Mutating a nanobody against a fungal USP8 dimerisation domain protein

The target is a USP8 dimerisation domain-containing protein from the fungal family Physalacriaceae, and the sequence used here may be a single domain of it.

Target sequence: MSSTSPRYPPPGGRPPRPPTIDDLAARAVVSQDNRIPIKSLLKTADTWRNRGQTYERQQDLQNAFVAYASAGKLALEIIVAHPDYDTALSKEQKSSLVKNGERILADLAGVKEKLLKQREDWDRKYGVVK

Starting nanobody: EVQLVESGGGLVQPGGSLRLSCAASGFIFRFHAYSWVRQAPGKGLEWIGRIDVTSTTYYNPSLKSLVTISRDNSKNTLYLQMNSLRAEDTATYYCARDRSPFSDNPDGGMDYWGQGTTVTVSS

Co-folded model of the target and the binder:
């Protein structure tokens, strides 16, 4: 028996404190395998961004952040550092990657701001010290 | 080749202000987080603050009221504004690229450092 049951807040208590940005960033785990073709990584990054947008529309800001951070790690770190970056991508494609990276960062920034606000509001309503 | 080059150091009177710049090349500046760090003569490194990929800033609490970090992604340049300078602010100031661009915590360290620019607050 290795899985845990869903958890509910304690009776009569407060909702759990929202996670930190660091906690959420740590959940954005992406492959470091340089053998994965760069074009497959581009598709995976796009998939993560689309998931982030879906989560955001559903007001699931924590999963939206993790999805956007996963897309960002692929687009901004893994693909740019890929051994085939200079040979597999044209100048136009590299420019498109940079623009897409900027869009991912904008999405991430928007969700991050809302998450920080939620944590601040929680502290004000339920916290003992602020 | 990754390069970070600080500039704007020099002699300034106590109570004065100074803005340092850090010019970046050899990588996509926009995609990284950066720290400013200083080292007073004969002392260890002191972290001043960080600016992340979303332009969120984090400061050493002891310096928070005296410094402002900003970035201009169109110029690939990081800035450190310092105000109300005192003799104890005499130091070599470094910019550094942080290893982890998406975390609010700089525990991942820094992978590239500039050569530093020296600030002397006169007496």
């Amino acid at each position: 028996m290795s899985s845990t049951s869903p958890r509910y807040p304690p009776p009569g208590g407060r909702p759990p404190r929202p996670p930190t940005i660091d906690d959420l960033a740590a959940r954005a785990v992406v492959s470091q395998d340089n053998r994965i073709p760069i074009k497959s990584l581009l598709k995976t990054a796009d998939t993560w961004r689309n998931r982030g947008q879906t989560y955001e529309r559903q007001q699931d800001l924590q999963n939206a952040f993790v999805a956007y951070a996963s897309a960002g790690k692929l687009a901004l770190e893994i693909i740019v550092a890929h051994p085939d970056y200079d040979t597999a991508l044209s100048k136009e494609q590299k420019s498109s990657l940079v623009k897409n990276g900027e869009r991912i960062l904008a999405d991430l920034a928007g969700v991050k701001e809302k998450l920080l606000k939620q944590r601040e509001d929680w502290d004000r309503k339920y916290g003992v010290v602020k | 080749e990754v390069q970070l080059v600080e500039s704007g150091g020099g002699l300034v009177q106590p109570g004065g202000s100074l803005r340092l710049s850090c010019a970046a090349s050899g990588f996509i500046f926009r995609f990284h987080a950066y720290s400013w760090v200083r080292q007073a003569p004969g002392k260890g490194l002191e972290w001043i603050g960080r600016i992340d990929v979303t332009s969120t800033t984090y400061y050493n609490p002891s310096l928070k009221s005296l410094v402002t970090i900003s970035r201009d992604n169109s110029k690939n340049t990081l800035y450190l504004q310092m105000n109300s300078l005192r003799a104890e602010d005499t130091a070599t100031y470094y910019c550094a690229r942080d290893r982890s661009p998406f975390s609010d915590n700089p525990d991942g360290g820094m992978d590239y450092w500039g050569q530093g620019t020296t600030v002397t607050v006169s007496s």

The site is mostly helical. It combines a hydrophobic patch, including Leu76, Val80, Val98, Leu105 and Leu108, with the charged residues Asp22, Glu77, Glu102 and Lys112. Numbering runs sequentially along each chain and follows no antibody scheme. The nanobody reaches the site with all three of its binding loops, CDR1, CDR2 and CDR3.

However plausible they look, the structures and binding effects below are computed, not measured. Each variant is made from the best design so far, the incumbent, and compared with it. All mutations are in the nanobody.

1. H32Y/P101W changes His32 in CDR1, which has no steady target contact, and Pro101 in CDR3, which rests against target Glu77. The modelled interface deteriorates, and the starting design stays. Tyr32 finds no partner, while Trp101 reaches the target's Gly72, Leu76, Leu105 and Leu108. Binder Ile28 and Phe31 both lose target Val80, so making room for the bulky indole may cost packing elsewhere.

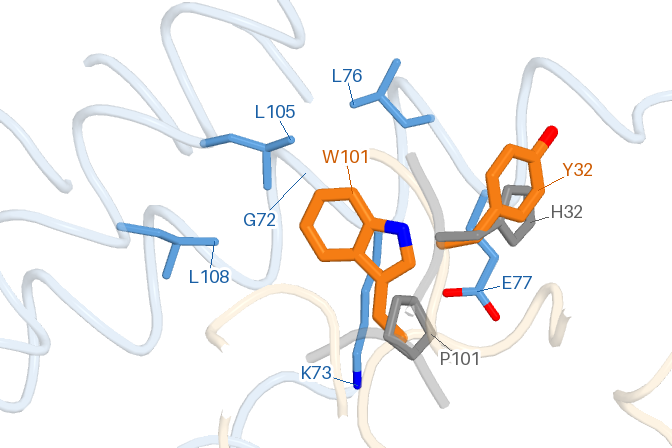
P101W and H32Y near target Leu76, Glu77 and Leu105, with old side chains gray, new ones orange and target residues blue. Dashes in these pictures mark polar contacts in a single prediction; a bond that most other predictions lack is treated as absent in the text.

2. F31Y/D104Y alters Phe31 in CDR1, which lies against target Leu76, Val80, Val98 and Gly101. It also replaces Asp104 in CDR3, which touches target Ile21, makes a backbone hydrogen bond with the like-charged Asp22 and forms a salt bridge with Lys112. Predicted binding is greatly reduced, and the pair is dropped. No reliable pose emerges, so there are no new contacts to read. A hydroxyl in a hydrophobic patch and a lost charge pair are both possible causes.

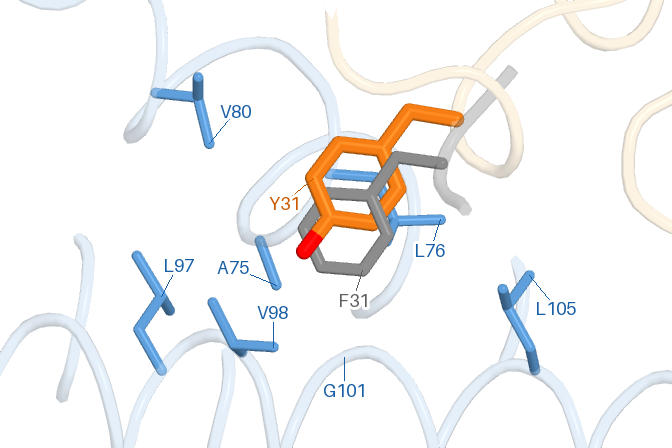
F31Y among target Leu76, Val80, Val98 and Gly101.

3. I28R/N105Y replaces Ile28 in CDR1, which touches target Val80, and Asn105 in CDR3, which makes a backbone hydrogen bond with target Asp22. The pair is expected to hurt and is not kept. Arg28 lies against target Val98, and Tyr105 has no lasting contact. The nanobody shifts, and its Asp52 loses a salt bridge to target Lys112. The lost polar bonds may outweigh the contacts gained.

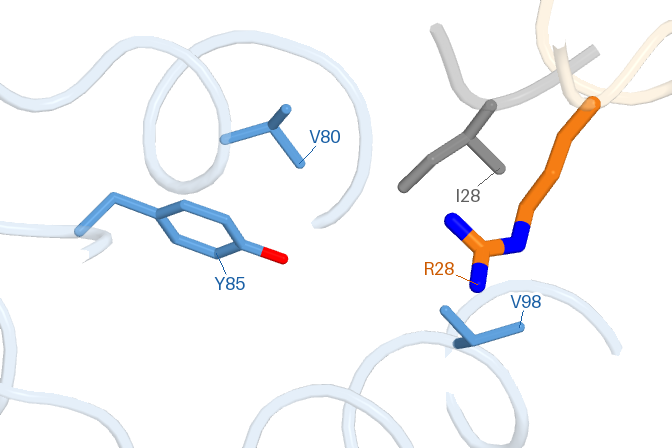
I28R beside target Val80, Tyr85 and Val98.

4. T57K/Y58L changes two CDR2 neighbours: Thr57, with no steady contact, and Tyr58, which hydrogen-bonds to target Lys112. The modelled interface improves, making this variant the incumbent. Neither new side chain steadily touches the target, but binder Thr54 and Thr56 now hydrogen-bond to Lys112. The benefit may be indirect, with the loop settling differently around that lysine.

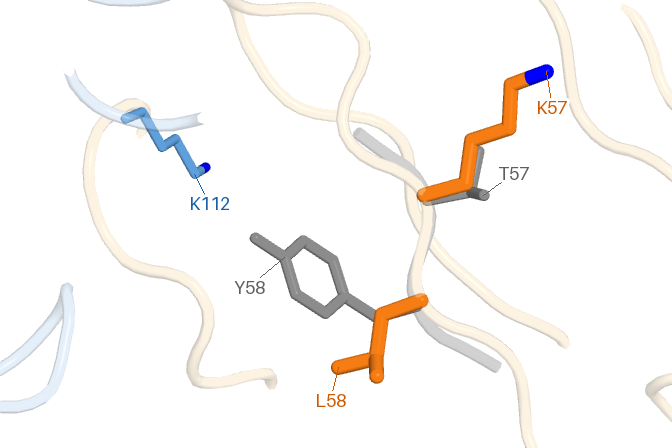
T57K and Y58L with target Lys112.

5. F102P/D104E removes the CDR3 ring that contacts target Gly72, Lys73, Leu76, Glu77 and Leu108. It also lengthens Asp104, the partner of target Ile21, Asp22 and Lys112. This is predicted to weaken binding severely, and the incumbent stands. The variant cannot be placed with confidence. Proline covers much less surface than phenylalanine and constrains the backbone, a likely problem, although the longer acid may contribute.

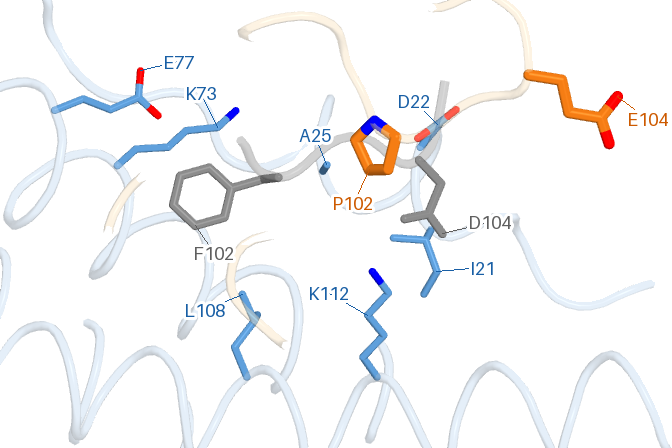
F102P/D104E laid onto the earlier design's pose, near target Asp22, Lys73, Leu108 and Lys112.

6. I28P/T56W changes Ile28, still against target Val80, and Thr56, which touches and hydrogen-bonds to target Lys112. Predicted binding is improved, and both mutations are carried forward. In a shifted pose, Pro28 meets target Glu77, Val80 and Ala81, while Trp56 covers target Lys112 and Leu116. Binder Arg30 gains target Leu76 and Val98, as Phe31 trades several partners for target Gly72. New nonpolar packing in two loops may explain the gain, but neither mutation can be credited alone.

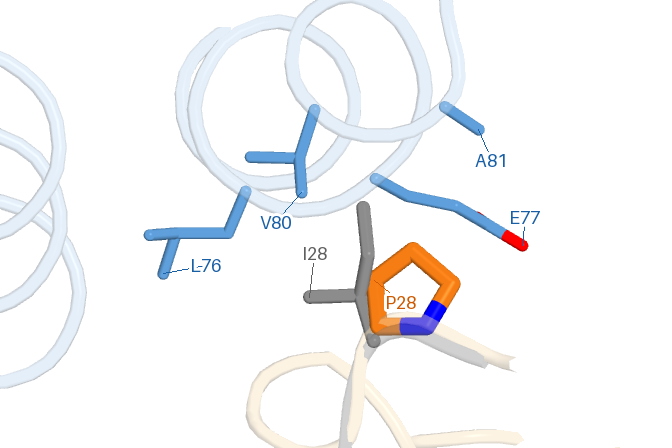
I28P near target Glu77, Val80 and Ala81, with the old binder laid onto the new pose.

7. R30S/T54A shortens two side chains. Arg30 in CDR1 lies along target Leu76 and Val98 and forms a salt bridge with Glu102, while Thr54 in CDR2 touches target Leu108 and Ala109. The modelled interface deteriorates sharply, and the variant is discarded. With no trustworthy pose, the cause is uncertain, though trimming both loops at once may remove too much support.

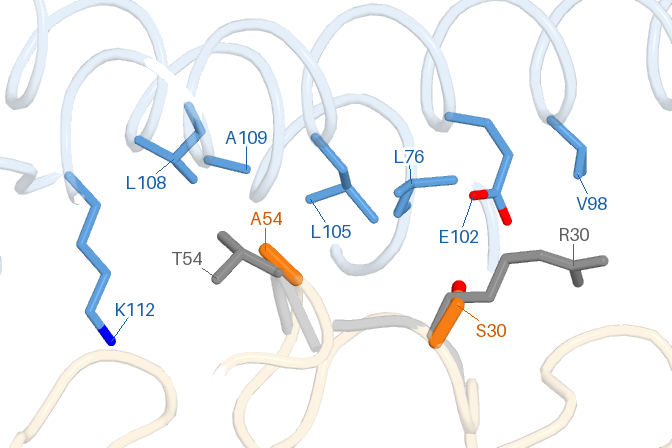
R30S/T54A laid onto the earlier design's pose, near target Val98, Glu102, Leu108 and Ala109.

8. R30S/P101R again removes the arginine that contacts target Leu76, Val98 and Glu102, and replaces Pro101, which by now has no steady contact. The combination is predicted to strengthen binding and becomes the incumbent. Ser30 hydrogen-bonds to target Glu102, while Arg101 forms a salt bridge with target Glu77 and a hydrogen bond to the Leu76 backbone. The pose shifts, returning binder Phe31 to target Val80 and Val98. Both target glutamates now have polar partners, a plausible source of the gain. Serine is evidently acceptable at position 30 in this setting, which casts suspicion on T54A in variant 7.

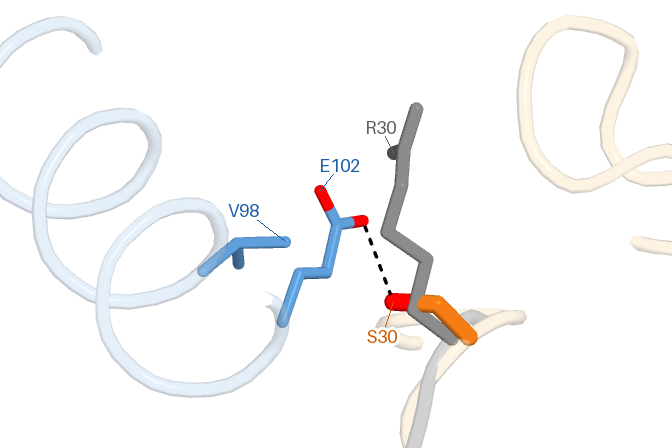
R30S beside target Val98 and Glu102, with the old binder laid onto the new pose.

9. W56V/S103F shrinks Trp56, which covers target Lys112 and Leu116, and enlarges Ser103 in CDR3, which only grazes target Asp22 and Ala25. Predicted binding is essentially unchanged, so the incumbent remains. Val56 keeps both partners, and Phe103 rests on target Asp22, Ala25 and Ala26. A smaller hydrophobe may suffice at position 56, or the two effects may cancel.

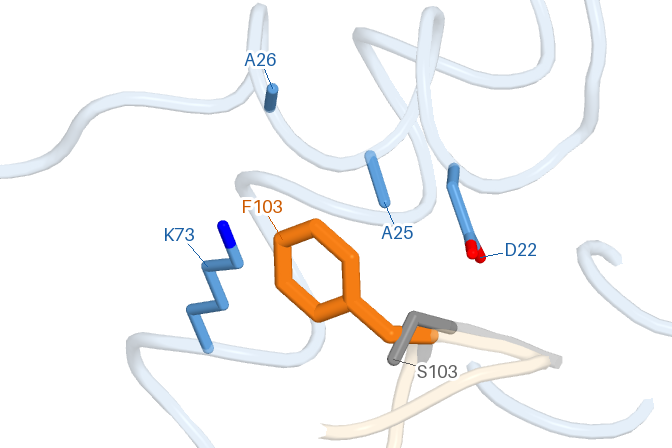
S103F near target Asp22, Ala25 and Ala26.

10. S30K/F102K puts lysines in place of Ser30, bonded to target Glu102, and Phe102, seated on target Gly72, Lys73, Leu76 and Leu108. The pair is expected to hurt badly and is set aside. No dependable pose is found. Lys30 could in principle pair with the glutamate, but Lys102 would bring a positive charge to the target's leucines and Lys73, probably a poor exchange for an aromatic ring.

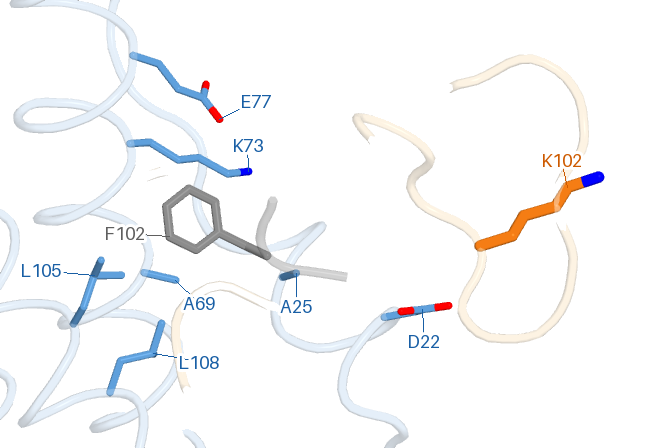
F102K laid onto the earlier design's pose, near target Lys73, Glu77, Leu105 and Leu108.

11. F31K/R101K replaces Phe31, against target Leu76, Val80, Val98 and Gly101, and Arg101, bonded to target Glu77 and the Leu76 backbone. Predicted binding falls steeply, leaving the incumbent in place. The model gives no convincing placement. Burying a lysine in the hydrophobic patch is probably costly, and Lys101 keeps arginine's charge without its broad hydrogen-bonding group.

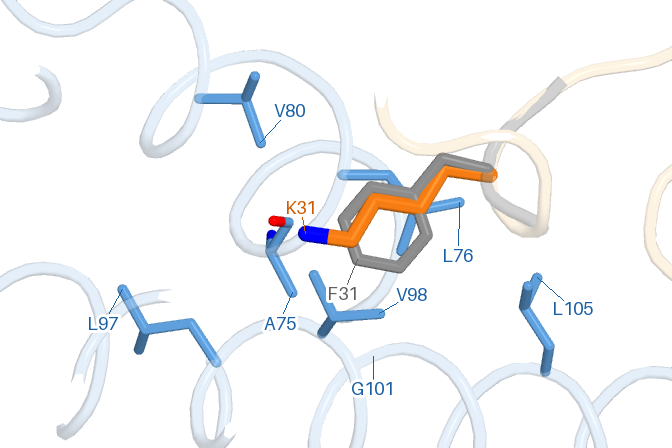
F31K laid onto the earlier design's pose, among target Leu76, Val80 and Val98.

12. S30Y/F31S effectively moves the CDR1 ring back one position. Beforehand, Ser30 bonds to target Glu102 and Phe31 covers target Leu76, Val80, Val98 and Gly101. The modelled interface deteriorates, and the swap is not kept. Tyr30 reaches target Leu76, Val98, Glu102 and Leu105, but Ser31 retains only Leu76, and binder Pro28 loses Val98. A ring next door apparently cannot stand in for one at position 31.

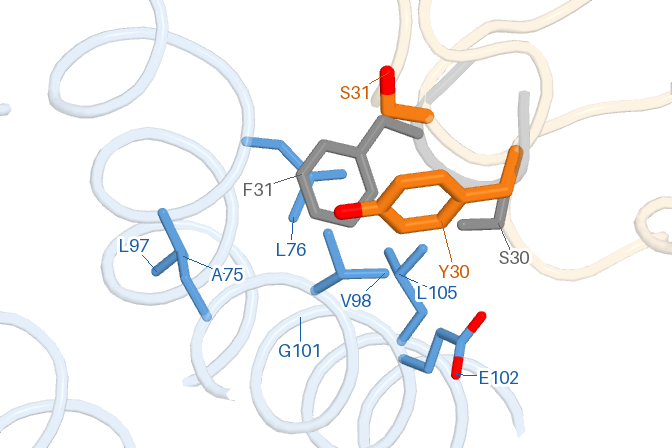
S30Y/F31S near target Leu76, Val98, Glu102 and Leu105.

13. T54L/D104T enlarges Thr54, which touches target Leu108 and Ala109, and removes the charge of Asp104, which engages target Ile21, Asp22 and Lys112. This is predicted to weaken binding greatly, so the incumbent holds. Leu54 contacts target Phe65, Leu108 and Lys112, and Thr104 hydrogen-bonds to target Asp22. However, Lys112 loses its salt bridges to binder positions 52 and 104, and binder Asn105 loses its bond to Asp22. The new packing probably cannot repay those losses.

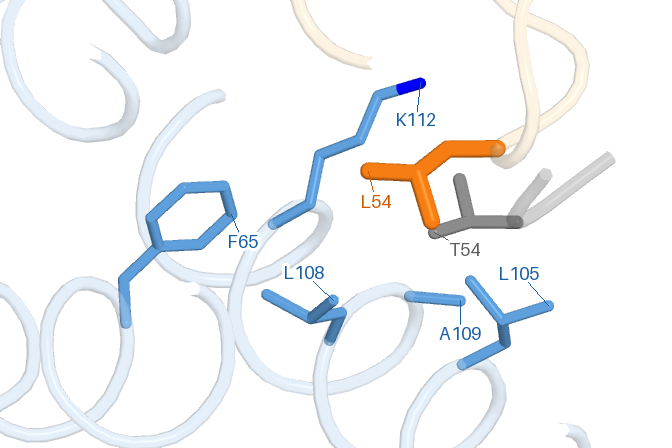
T54L among target Phe65, Leu108, Ala109 and Lys112.

14. F31Y/D104E makes two conservative changes, to Phe31 on the target's hydrophobic patch and to Asp104 beside target Ile21, Asp22 and Lys112. Predicted binding is reduced, and neither is adopted. Tyr31 keeps the ring's contacts and adds a hydrogen bond to the backbone of target Leu97. Glu104 pairs with target Arg119 instead of Lys112, while binder Arg101 and Phe102 both lose contacts with target Leu76. One extra methylene may be enough to unsettle CDR3, though the tyrosine's share is unknown.

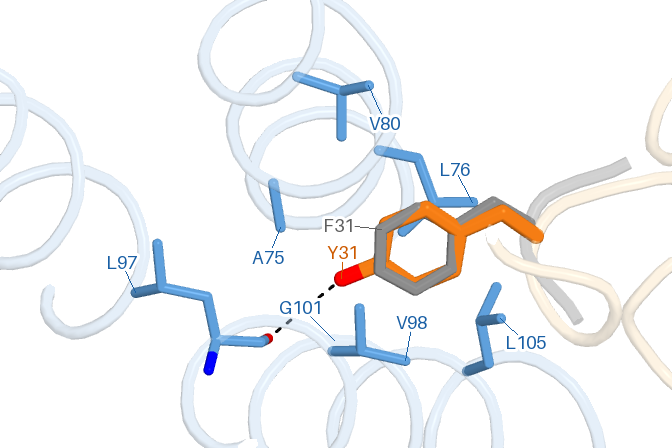
F31Y near target Leu76, Val80, Leu97 and Val98.

15. D104H/N105R replaces both CDR3 residues that make backbone hydrogen bonds with target Asp22. Asp104 also touches target Ile21 and pairs with Lys112. The modelled interface is about as good as before, and the incumbent is retained. His104 keeps the Ile21 and Asp22 contacts, hydrogen-bonds to Lys112 and reaches target Leu116. Arg105 only brushes Asp22, and binder Trp56 loses its packing. Position 104 may not need an acid, provided it still engages the target's lysine.

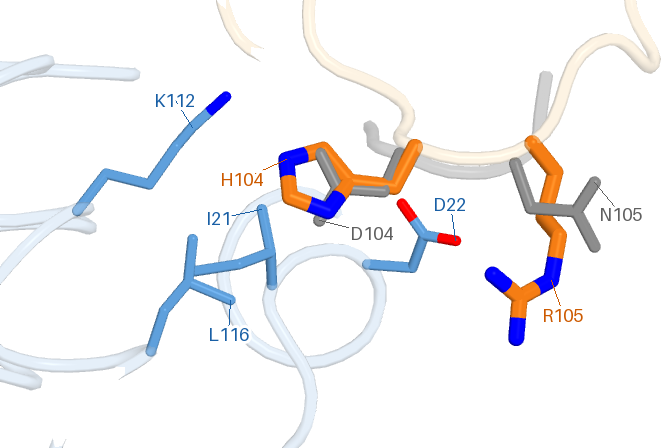
D104H/N105R with target Ile21, Asp22, Lys112 and Leu116.

16. S30Y/T54S enlarges Ser30, bonded to target Glu102, and takes a methyl group from Thr54, which touches target Leu108 and Ala109. The change is expected to hurt considerably and is dropped. Tyr30 lies on target Leu76 and Val98 without the Glu102 bond, Ser54 keeps only Ala109, and binder Phe31 leaves target Val80 and Val98. Together with variants 7 and 13, this suggests that threonine fits position 54 closely, although it is never mutated alone.

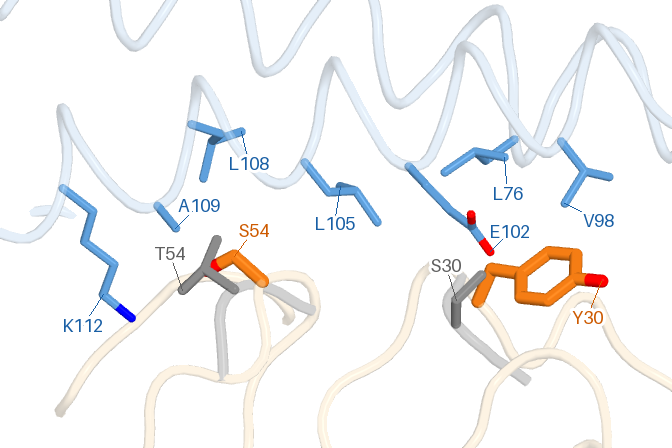
S30Y/T54S near target Val98, Glu102, Leu108 and Ala109.

17. W56T/S100D restores threonine in place of Trp56, which covers target Lys112 and Leu116, and changes Ser100 in CDR3, which has no steady contact. Predicted binding stays about level, and the incumbent is kept. Asp100 finds no partner, while Thr56 and Thr54 both hydrogen-bond to target Lys112. Polar bonds seem able to substitute for the tryptophan's packing.

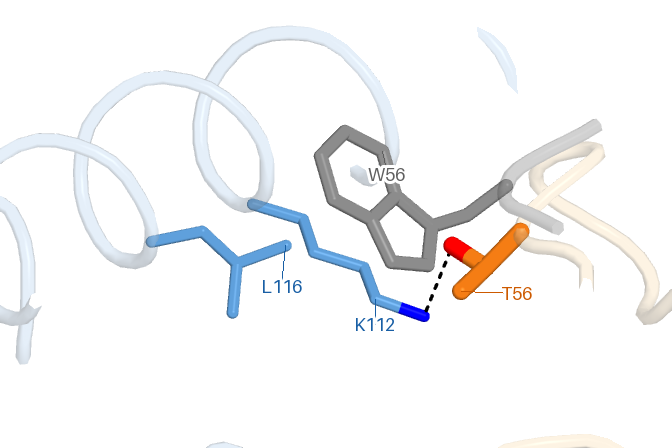
W56T beside target Lys112 and Leu116.

The best design overall is variant 8, which carries I28P/R30S/T56W/T57K/Y58L/P101R. Its interface is modelled with confidence, and its predicted binding is greatly improved over the starting nanobody.

Final nanobody: EVQLVESGGGLVQPGGSLRLSCAASGFPFSFHAYSWVRQAPGKGLEWIGRIDVTSWKLYNPSLKSLVTISRDNSKNTLYLQMNSLRAEDTATYYCARDRSRFSDNPDGGMDYWGQGTTVTVSS

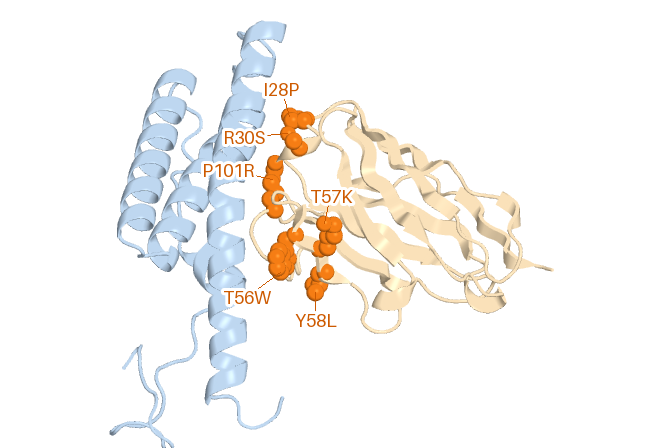
The whole final complex, with the target pale blue, the binder pale orange and side chains that differ from the start as orange spheres.

For this target, the predictions favor a binder with two aromatic anchors: Phe31 on target Leu76, Val80, Val98 and Gly101, and Phe102 on target Gly72, Lys73, Leu76 and Leu108. Each patch includes a helical glycine, which probably lets a ring lie close. Small branched residues extend the packing, with binder Val53 on target Leu105 and Thr54 on target Leu108 and Ala109.

Around that core, the predictions favor polar partners for the target's charges. Binder Asp52 and Asp104 pair with target Lys112, Arg101 with target Glu77, and Ser30 with target Glu102, while binder positions 104 and 105 make backbone hydrogen bonds with target Asp22. Binder Pro28 adds nonpolar contact with target Val98. Position 56 appears to accept tryptophan, valine or threonine, and histidine appears tolerable at 104.

Because the mutations come in pairs, advice on single positions is an inference. With that caution, the predictions argue against replacing either phenylalanine, resizing Thr54, putting large aromatics at binder positions 30 or 101, or stripping target Lys112 of both its acidic partners.